User: The target is a DinB-like domain-containing protein from the Bacteroidota/Chlorobiota group.

Target sequence: MRTIPKADPSEIAPFYHGYLQMITEPDVMQALHSRLSAVLTLWGTLPPAKHDHAYADGKWTVKEVLGHIIDTERVMAYRALAFGRGETQPLPGFNENDYVKNALFQRRTLPDLLAEFEMVRKSSILLFANMSDEKLACQGIASGSPVTVRALASVILGHELHHSRILQERYL

Starting nanobody, numbered sequentially along the chain: EVQLQASGGGLVQAGGSLRLSCAASRSIDHEDQFGWYRQAPGKQRELVASIAIFAGIKYPDSVKGRFAISRDNAENTVYLQMNSLKPEDTAVYYCNTQDGSTGEFWGQGTQVTVSS

Computed backbone of the complex, before any changes:
Amino acid sequence: MRTIPKADPSEIAPFYHGYLQMITEPDVMQALHSRLSAVLTLWGTLPPAKHDHAYADGKWTVKEVLGHIIDTERVMAYRALAFGRGETQPLPGFNENDYVKNALFQRRTLPDLLAEFEMVRKSSILLFANMSDEKLACQGIASGSPVTVRALASVILGHELHHSRILQERYL
Amino acid sequence: EVQLQASGGGLVQAGGSLRLSCAASRSIDHEDQFGWYRQAPGKQRELVASIAIFAGIKYPDSVKGRFAISRDNAENTVYLQMNSLKPEDTAVYYCNTQDGSTGEFWGQGTQVTVSS
Repeated sequence: MRTIPKADPSEIAPFYHGYLQMITEPDVMQALHSRLSAVLTLWGTLPPAKHDHAYADGKWTVKEVLGHIIDTERVMAYRALAFGRGETQPLPGFNENDYVKNALFQRRTLPDLLAEFEMVRKSSILLFANMSDEKLACQGIASGSPVTVRALASVILGHELHHSRILQERYL
Repeated sequence: EVQLQASGGGLVQAGGSLRLSCAASRSIDHEDQFGWYRQAPGKQRELVASIAIFAGIKYPDSVKGRFAISRDNAENTVYLQMNSLKPEDTAVYYCNTQDGSTGEFWGQGTQVTVSS
């Protein structure tokens, strides 16, 4: 399996740098793979009483946070696909609150969402693992800001790490 | 919970500028979304600027090119720069944050009055 280094801060807009700061691993590809097991363990052992828990009024439930992680990975993976395949048009942003609201994650079970996370993560791993160094260096415009294909792998990893930390700190 | 404190309103001549500030009571997380809204007497509250990490920055046509939202996470503050002000911009301006879920947290409003 090829390696992908953590993105340099210059490869993505500053407001994503919080996700880069979550990453301590030198190889993002290995980390994406190992985080699959870590997510299934951390989230998959939550007692059922926690599945619809929100730590304060107006916050997402555990299921909604996991759904948001899944949605965001799909968007970032699509951007990586598009830019790696030569897309020259800017790609739009997305409103994560609208996505969670319209997704109706409360109608799904946490195990069902975890099965989806596993499939999405495996798809992301295969996408990046089969890109050349040239394709990983491709840059596109997303949400009005430049980003490299390899930086999107760092965002996927750092974003999941961010939310898993919030789960442990605020939801348990 | 976050508490928001909006400030910087006042009386200004048409064509002038104001800068509104919205201070948050806690460190701003990079996924926190912020919006500026306004409400004129007898009208519904309307969005005038929003900033979100994945959705980007948005403005309605009525203020596009004249208003600019920005954030300073180190200062726990969100700003609204208002240029080329018109009498129809007269309103109470509110900031809010949306942070995961459907929950919204609102600051106290600040009055902006634009004289002709």

Reply: All structures and binding effects here are computed predictions that would take experiments to confirm.

User: Will H30I let the binder engage the target more strongly?

Reply: Yes, more strongly, by prediction. In CDR1, both histidine and isoleucine rest against target G18, Y19 and H162, and the swap adds a hydrogen bond from neighbouring binder D29 to target H162. A compact hydrophobic side chain may fit this patch better. H30I enters the working design.

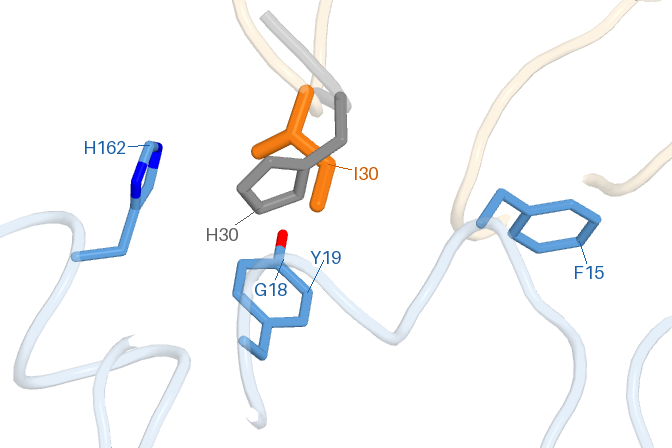
H30I is shown with the old side chain gray, the new one orange, and target F15, G18, Y19 and H162 blue. Each close-up shows one of several predicted models, with close polar atoms joined by dashes; a bond that most other predictions lack is treated as absent in the text.

User: Which better describes the I30F variant: a stronger binder than the working design, or a weaker one?

Reply: A weaker one, as modelled. Phenylalanine meets the same target residues as isoleucine, and binder I51 gains contact with target F15, but binder E31 loses its hydrogen bond to target H68. The larger side chain may disturb its neighbour, so I30 stays.

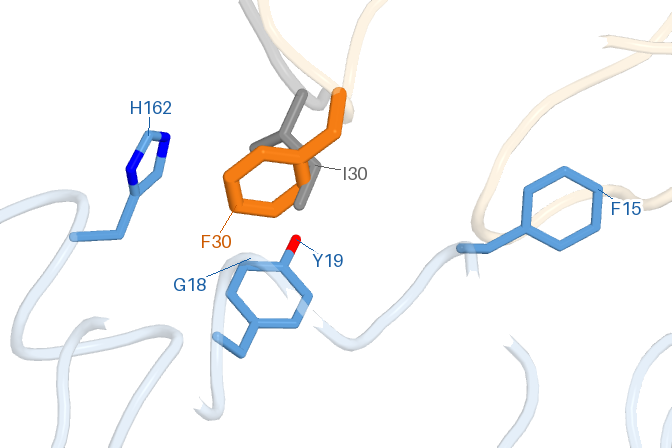
I30F is shown beside target F15, G18, Y19 and H162.

User: Pick the right word for the D29E variant's binding: stronger or weaker?

Reply: Neither; it is predicted to be about equal. This CDR1 residue trades a hydrogen bond to target H162 for a salt bridge with target R170, and the two plausibly offset each other. The working design keeps D29.

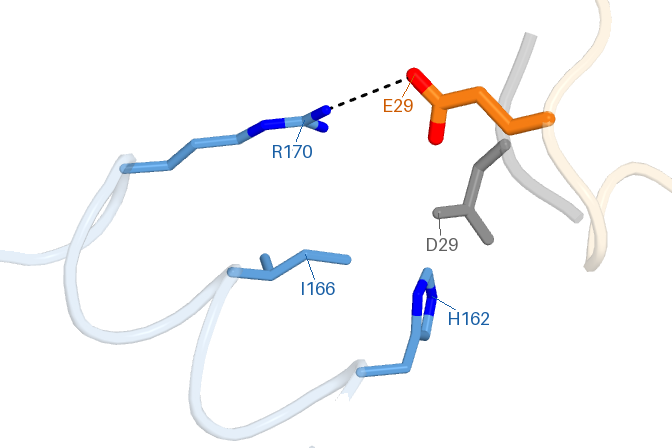
D29E appears with target H162, I166 and R170.

User: I'm tempted to drop G100N from the panel. Would that mean missing a better binder?

Reply: Yes, keep it; it is expected to bind better. The CDR3 glycine only grazes target G58, K59, W60 and N97. Asparagine lies against W60 and forms a backbone-to-backbone hydrogen bond with it. Replacing a flexible glycine may also steady the loop. G100N joins the working design.

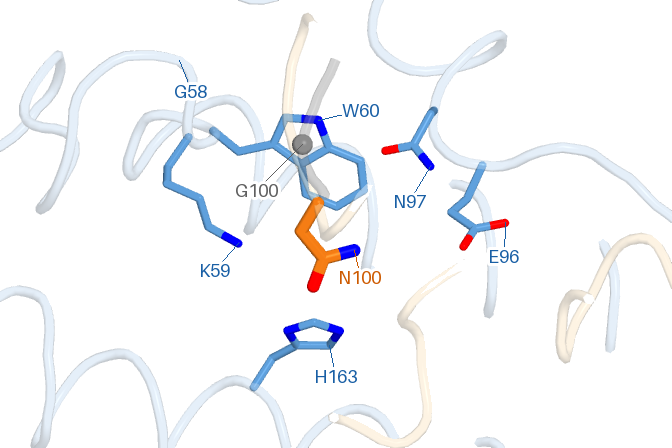
G100N is shown among target G58, K59, W60 and N97.

User: How does binding shift, if at all, with Q98R?

Reply: Predicted binding shifts downward. Arginine keeps this CDR3 position against target N97, but hydrogen bonds vanish from binder Q33, D99 and S101 to target N95, K59 and N97, respectively. Binder R26 also comes near the like-charged target K59. The long cationic side chain may unsettle this polar network, so Q98 stays.

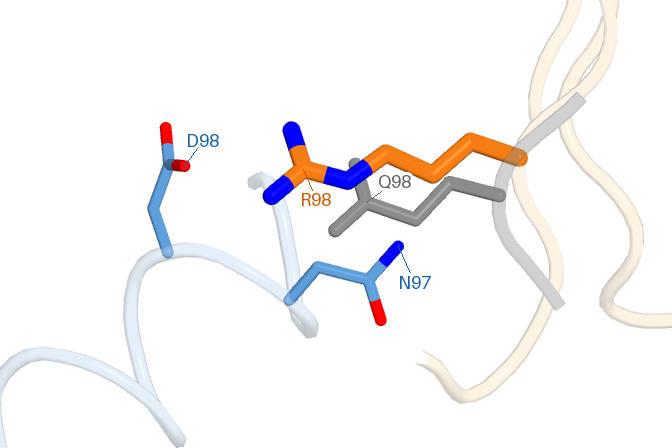
Binder swap Q98R appears beside target N97 and D98.

User: Does F54I improve binding, or is it a liability?

Reply: It is a major liability in the prediction. Binder F54, in CDR2, nestles among target Y16, Y19, H68, T72, M76, F94 and E96, while its backbone hydrogen-bonds to target F94 and S143. Isoleucine yields no reliable bound structure, so it is only an inference that a short, branched side chain fills this pocket poorly. F54 stays.

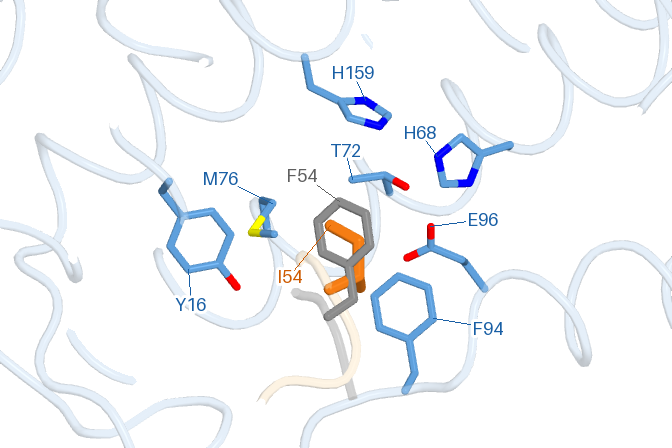
F54I is shown with target Y16, H68, T72, M76 and F94.

User: Will F54G give the binder a stronger hold on the target?

Reply: No, a far weaker one is predicted. The binder cannot be placed with confidence, leaving no new contacts to read. Glycine removes the whole ring, presumably emptying the pocket and loosening the backbone. The working design is unchanged.

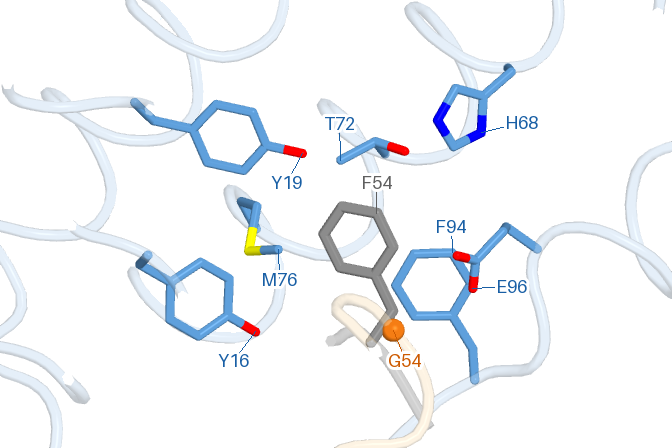
F54G appears among target Y16, Y19, H68, M76 and F94.

User: Is the A55L variant a stronger binder than the working design, or a weaker one?

Reply: Neither; its computed binding is equivalent. In CDR2, alanine's backbone hydrogen bond with target F94 gives way to leucine packing against target F94 and N95. CDR3 meanwhile gains backbone bonds to target G58 and loses those to target K59 and W60. Gains and losses seem to cancel, and A55 stays.

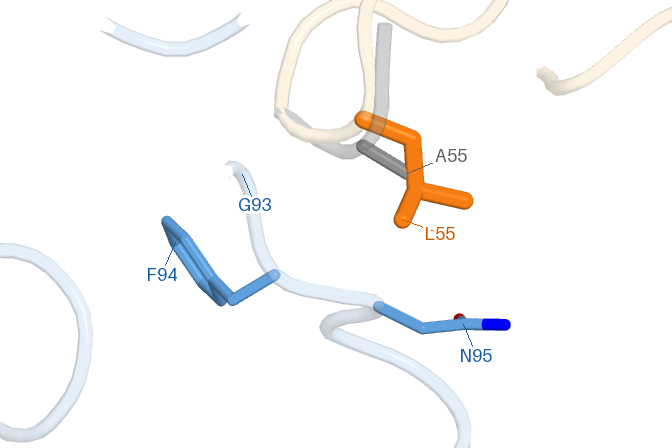
A55L is shown beside target G93, F94 and N95.

User: Which word fits the S101D variant's binding: stronger or weaker?

Reply: Weaker, as predicted. The CDR3 serine leans on target K59 and has a backbone hydrogen bond to target N97, whereas aspartate only brushes target D57 and G58. Binder Q33, Q98 and D99 lose contacts too. Repulsion from target D57 may contribute. S101 is retained.

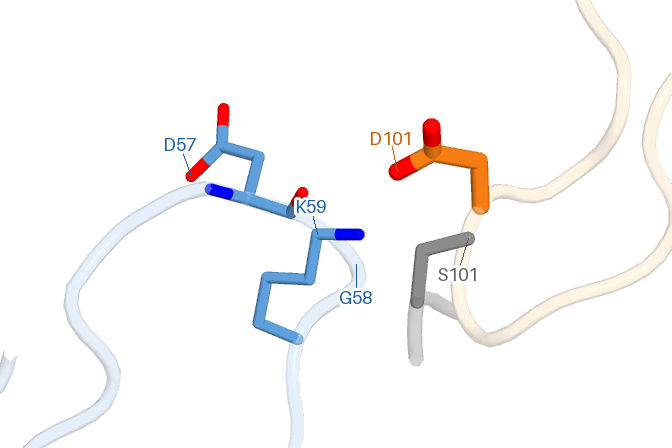
S101D appears near target D57, G58 and K59, with the old binder laid onto the new pose.

User: If I leave F54K off the panel, would I miss a better binder?

Reply: No, drop it; predicted binding falls sharply. No dependable complex emerges, but putting lysine's charge where the ring meets target Y16, M76 and F94 is probably costly, even with acidic target E96 nearby. F54 remains.

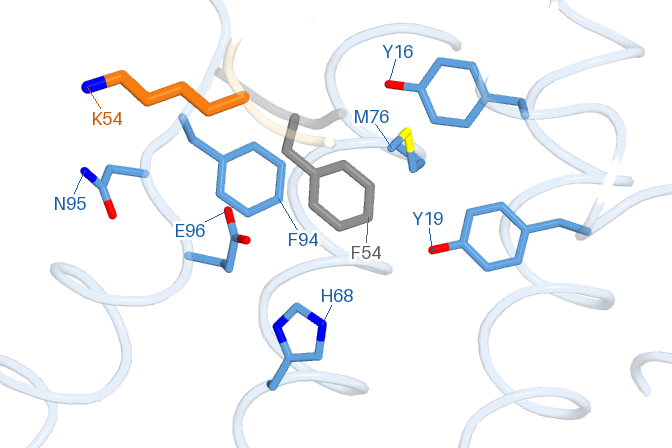
F54K is shown with target Y16, Y19, M76, F94 and E96.

User: Can you tell me whether binding shifts with F54M?

Reply: It shifts downward in the model. Methionine preserves the backbone hydrogen bonds and the packing against target Y19, T72, F94 and E96, but loses target Y16, H68 and M76. Contacts also rearrange around binder Q33 and CDR3. A long, flexible hydrophobic chain seems only a partial substitute for the ring, so F54 stays.

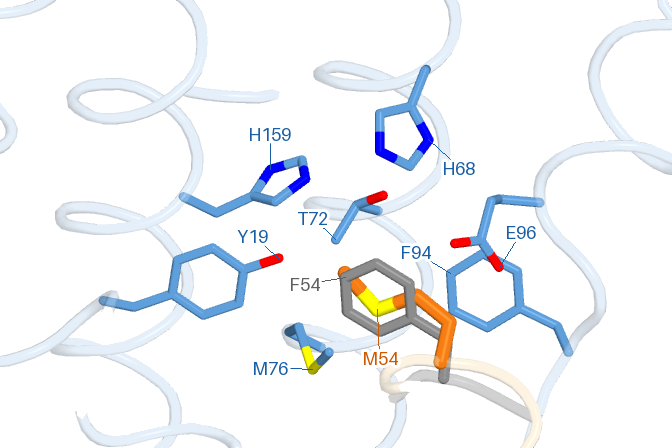
F54M appears among target Y19, H68, T72, M76 and F94.

User: Is I53F an improvement or a liability?

Reply: It is predicted to be a severe liability. Binder I53, in CDR2, fits against target F15, Y16 and Y19, with a backbone hydrogen bond to Y16. Phenylalanine gives no trustworthy bound arrangement; perhaps this aromatic patch lacks room for another ring. I53 is kept.

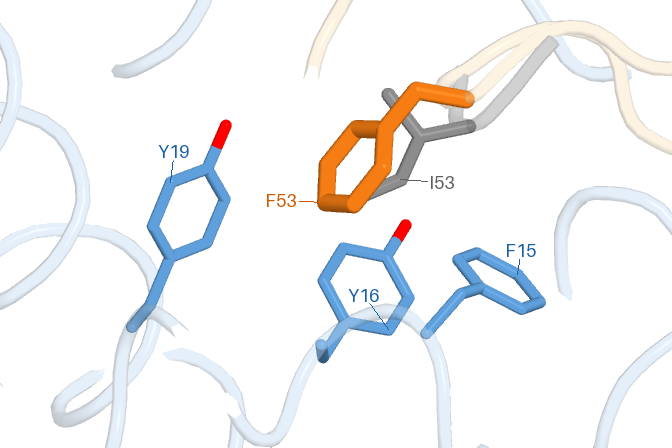
I53F is shown beside target F15, Y16 and Y19.

User: Will F54Y let the binder engage more strongly?

Reply: No, about as strongly, by prediction. Tyrosine keeps the backbone bonds and most of the packing, and adds hydrogen bonds to target Y19 and H159. Binder E31 shifts its packing from target Y19 and H163 to H68. The pocket appears to favor an aromatic ring, with the hydroxyl's bonds perhaps just repaying its removal from water. The working design keeps F54.

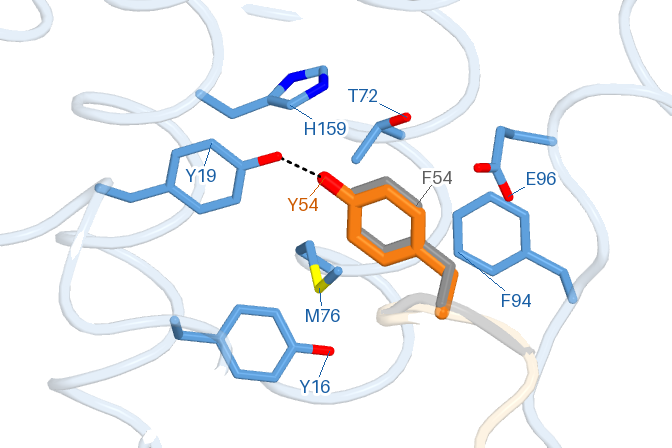
F54Y appears with target Y16, Y19, M76, F94 and H159.

User: Which describes the E31V variant: a stronger binder or a weaker one?

Reply: A much weaker one, as modelled. Binder E31, in CDR1, hydrogen-bonds to target Y19, H68, H159 and H163, whereas valine makes no lasting contact. The binder shifts, and its Q33 loses bonds to target N95 and E96. Glutamate's network evidently outweighs any repulsion from nearby target E96, so E31 stays.

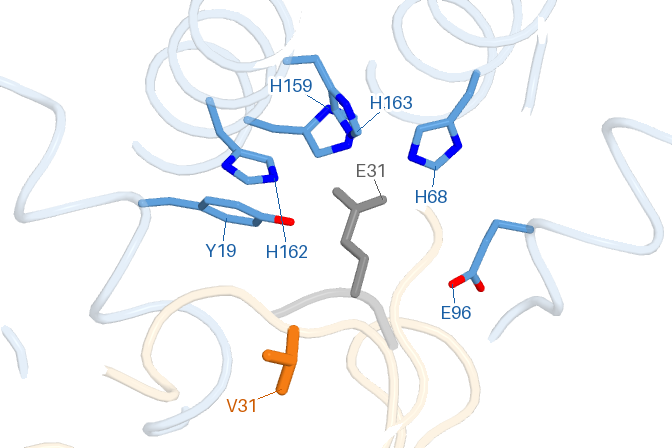
E31V is shown among target Y19, H68, E96, H159 and H163.

User: Pick the word for the G103Y variant's binding: stronger or weaker?

Reply: Stronger, in the prediction. The CDR3 glycine hardly reaches target G58, while tyrosine lies against target D57 and G58 and hydrogen-bonds to D57. Binder framework residue R71 also gains contact with target F15. A large side chain able to donate a hydrogen bond seems to suit this target loop. G103Y joins the working design.

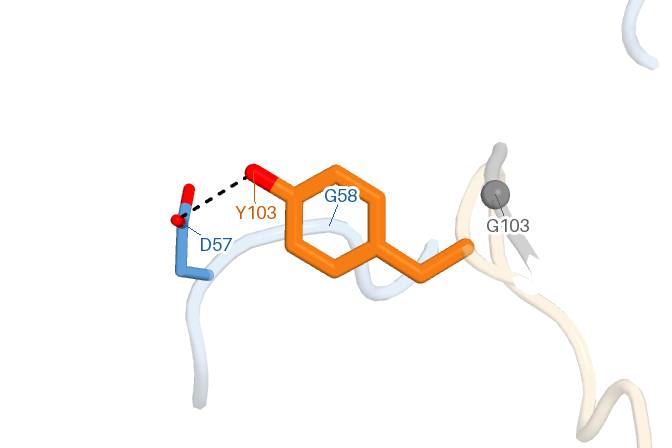
G103Y appears beside target D57 and G58.

User: I'm tempted to drop Q98N. Would I lose a better binder?

Reply: No, drop it; computed binding declines. Asparagine replaces glutamine's packing against target N97 with a hydrogen bond, but binder S101 loses its backbone bond to that same residue. Since arginine also fares worse, glutamine may have the length and neutrality that best support the surrounding bonds. Q98 stays.

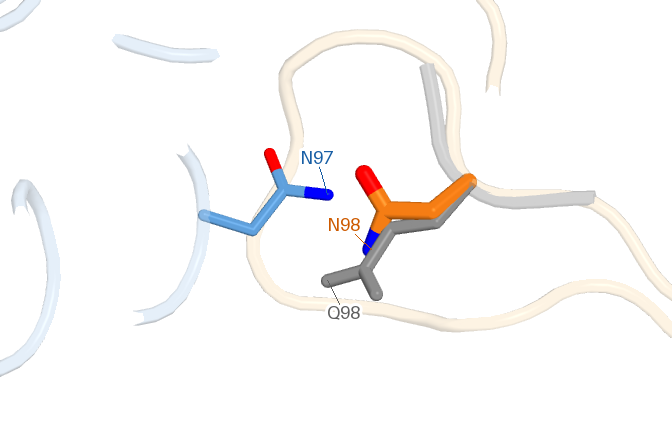
Q98N is shown next to target N97.

User: Which design comes out best, and what does this target want from a binder?

Reply: The best is H30I+G100N+G103Y, predicted to bind far better than the starting nanobody, with a confidently modelled interface.

Its sequence is: EVQLQASGGGLVQAGGSLRLSCAASRSIDIEDQFGWYRQAPGKQRELVASIAIFAGIKYPDSVKGRFAISRDNAENTVYLQMNSLKPEDTAVYYCNTQDNSTYEFWGQGTQVTVSS

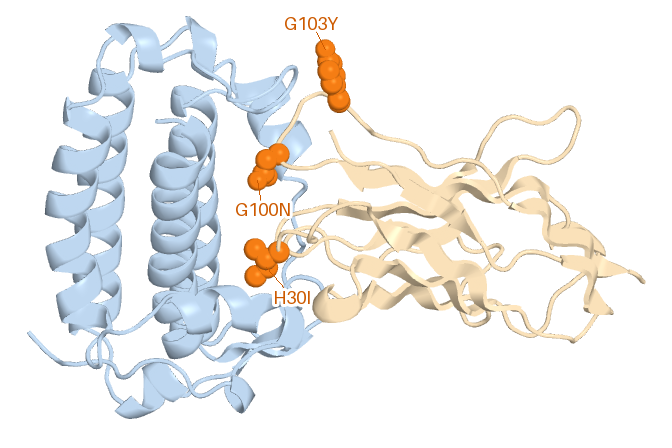
The final complex shows the target in pale blue and the binder in pale orange, with side chains that differ from the start as orange spheres.

The predictions favor an interface built on binder E31, I53 and F54: glutamate to bond with the target's histidine cluster, isoleucine against target F15, Y16 and Y19, and phenylalanine or tyrosine in the neighbouring pocket. Beside them, binder position 30 does better with isoleucine than with histidine or phenylalanine.

In CDR3, they favor N100 against target W60 and Y103 against target D57 and G58, with binder Q98 and S101 preserved near target N97. Binder position 29 accepts either acidic residue, and position 55 takes alanine or leucine.

They argue most strongly against valine at binder position 31, phenylalanine at 53, and isoleucine, glycine or lysine at 54. Methionine at 54, arginine or asparagine at 98, and aspartate at 101 carry smaller but clear predicted costs.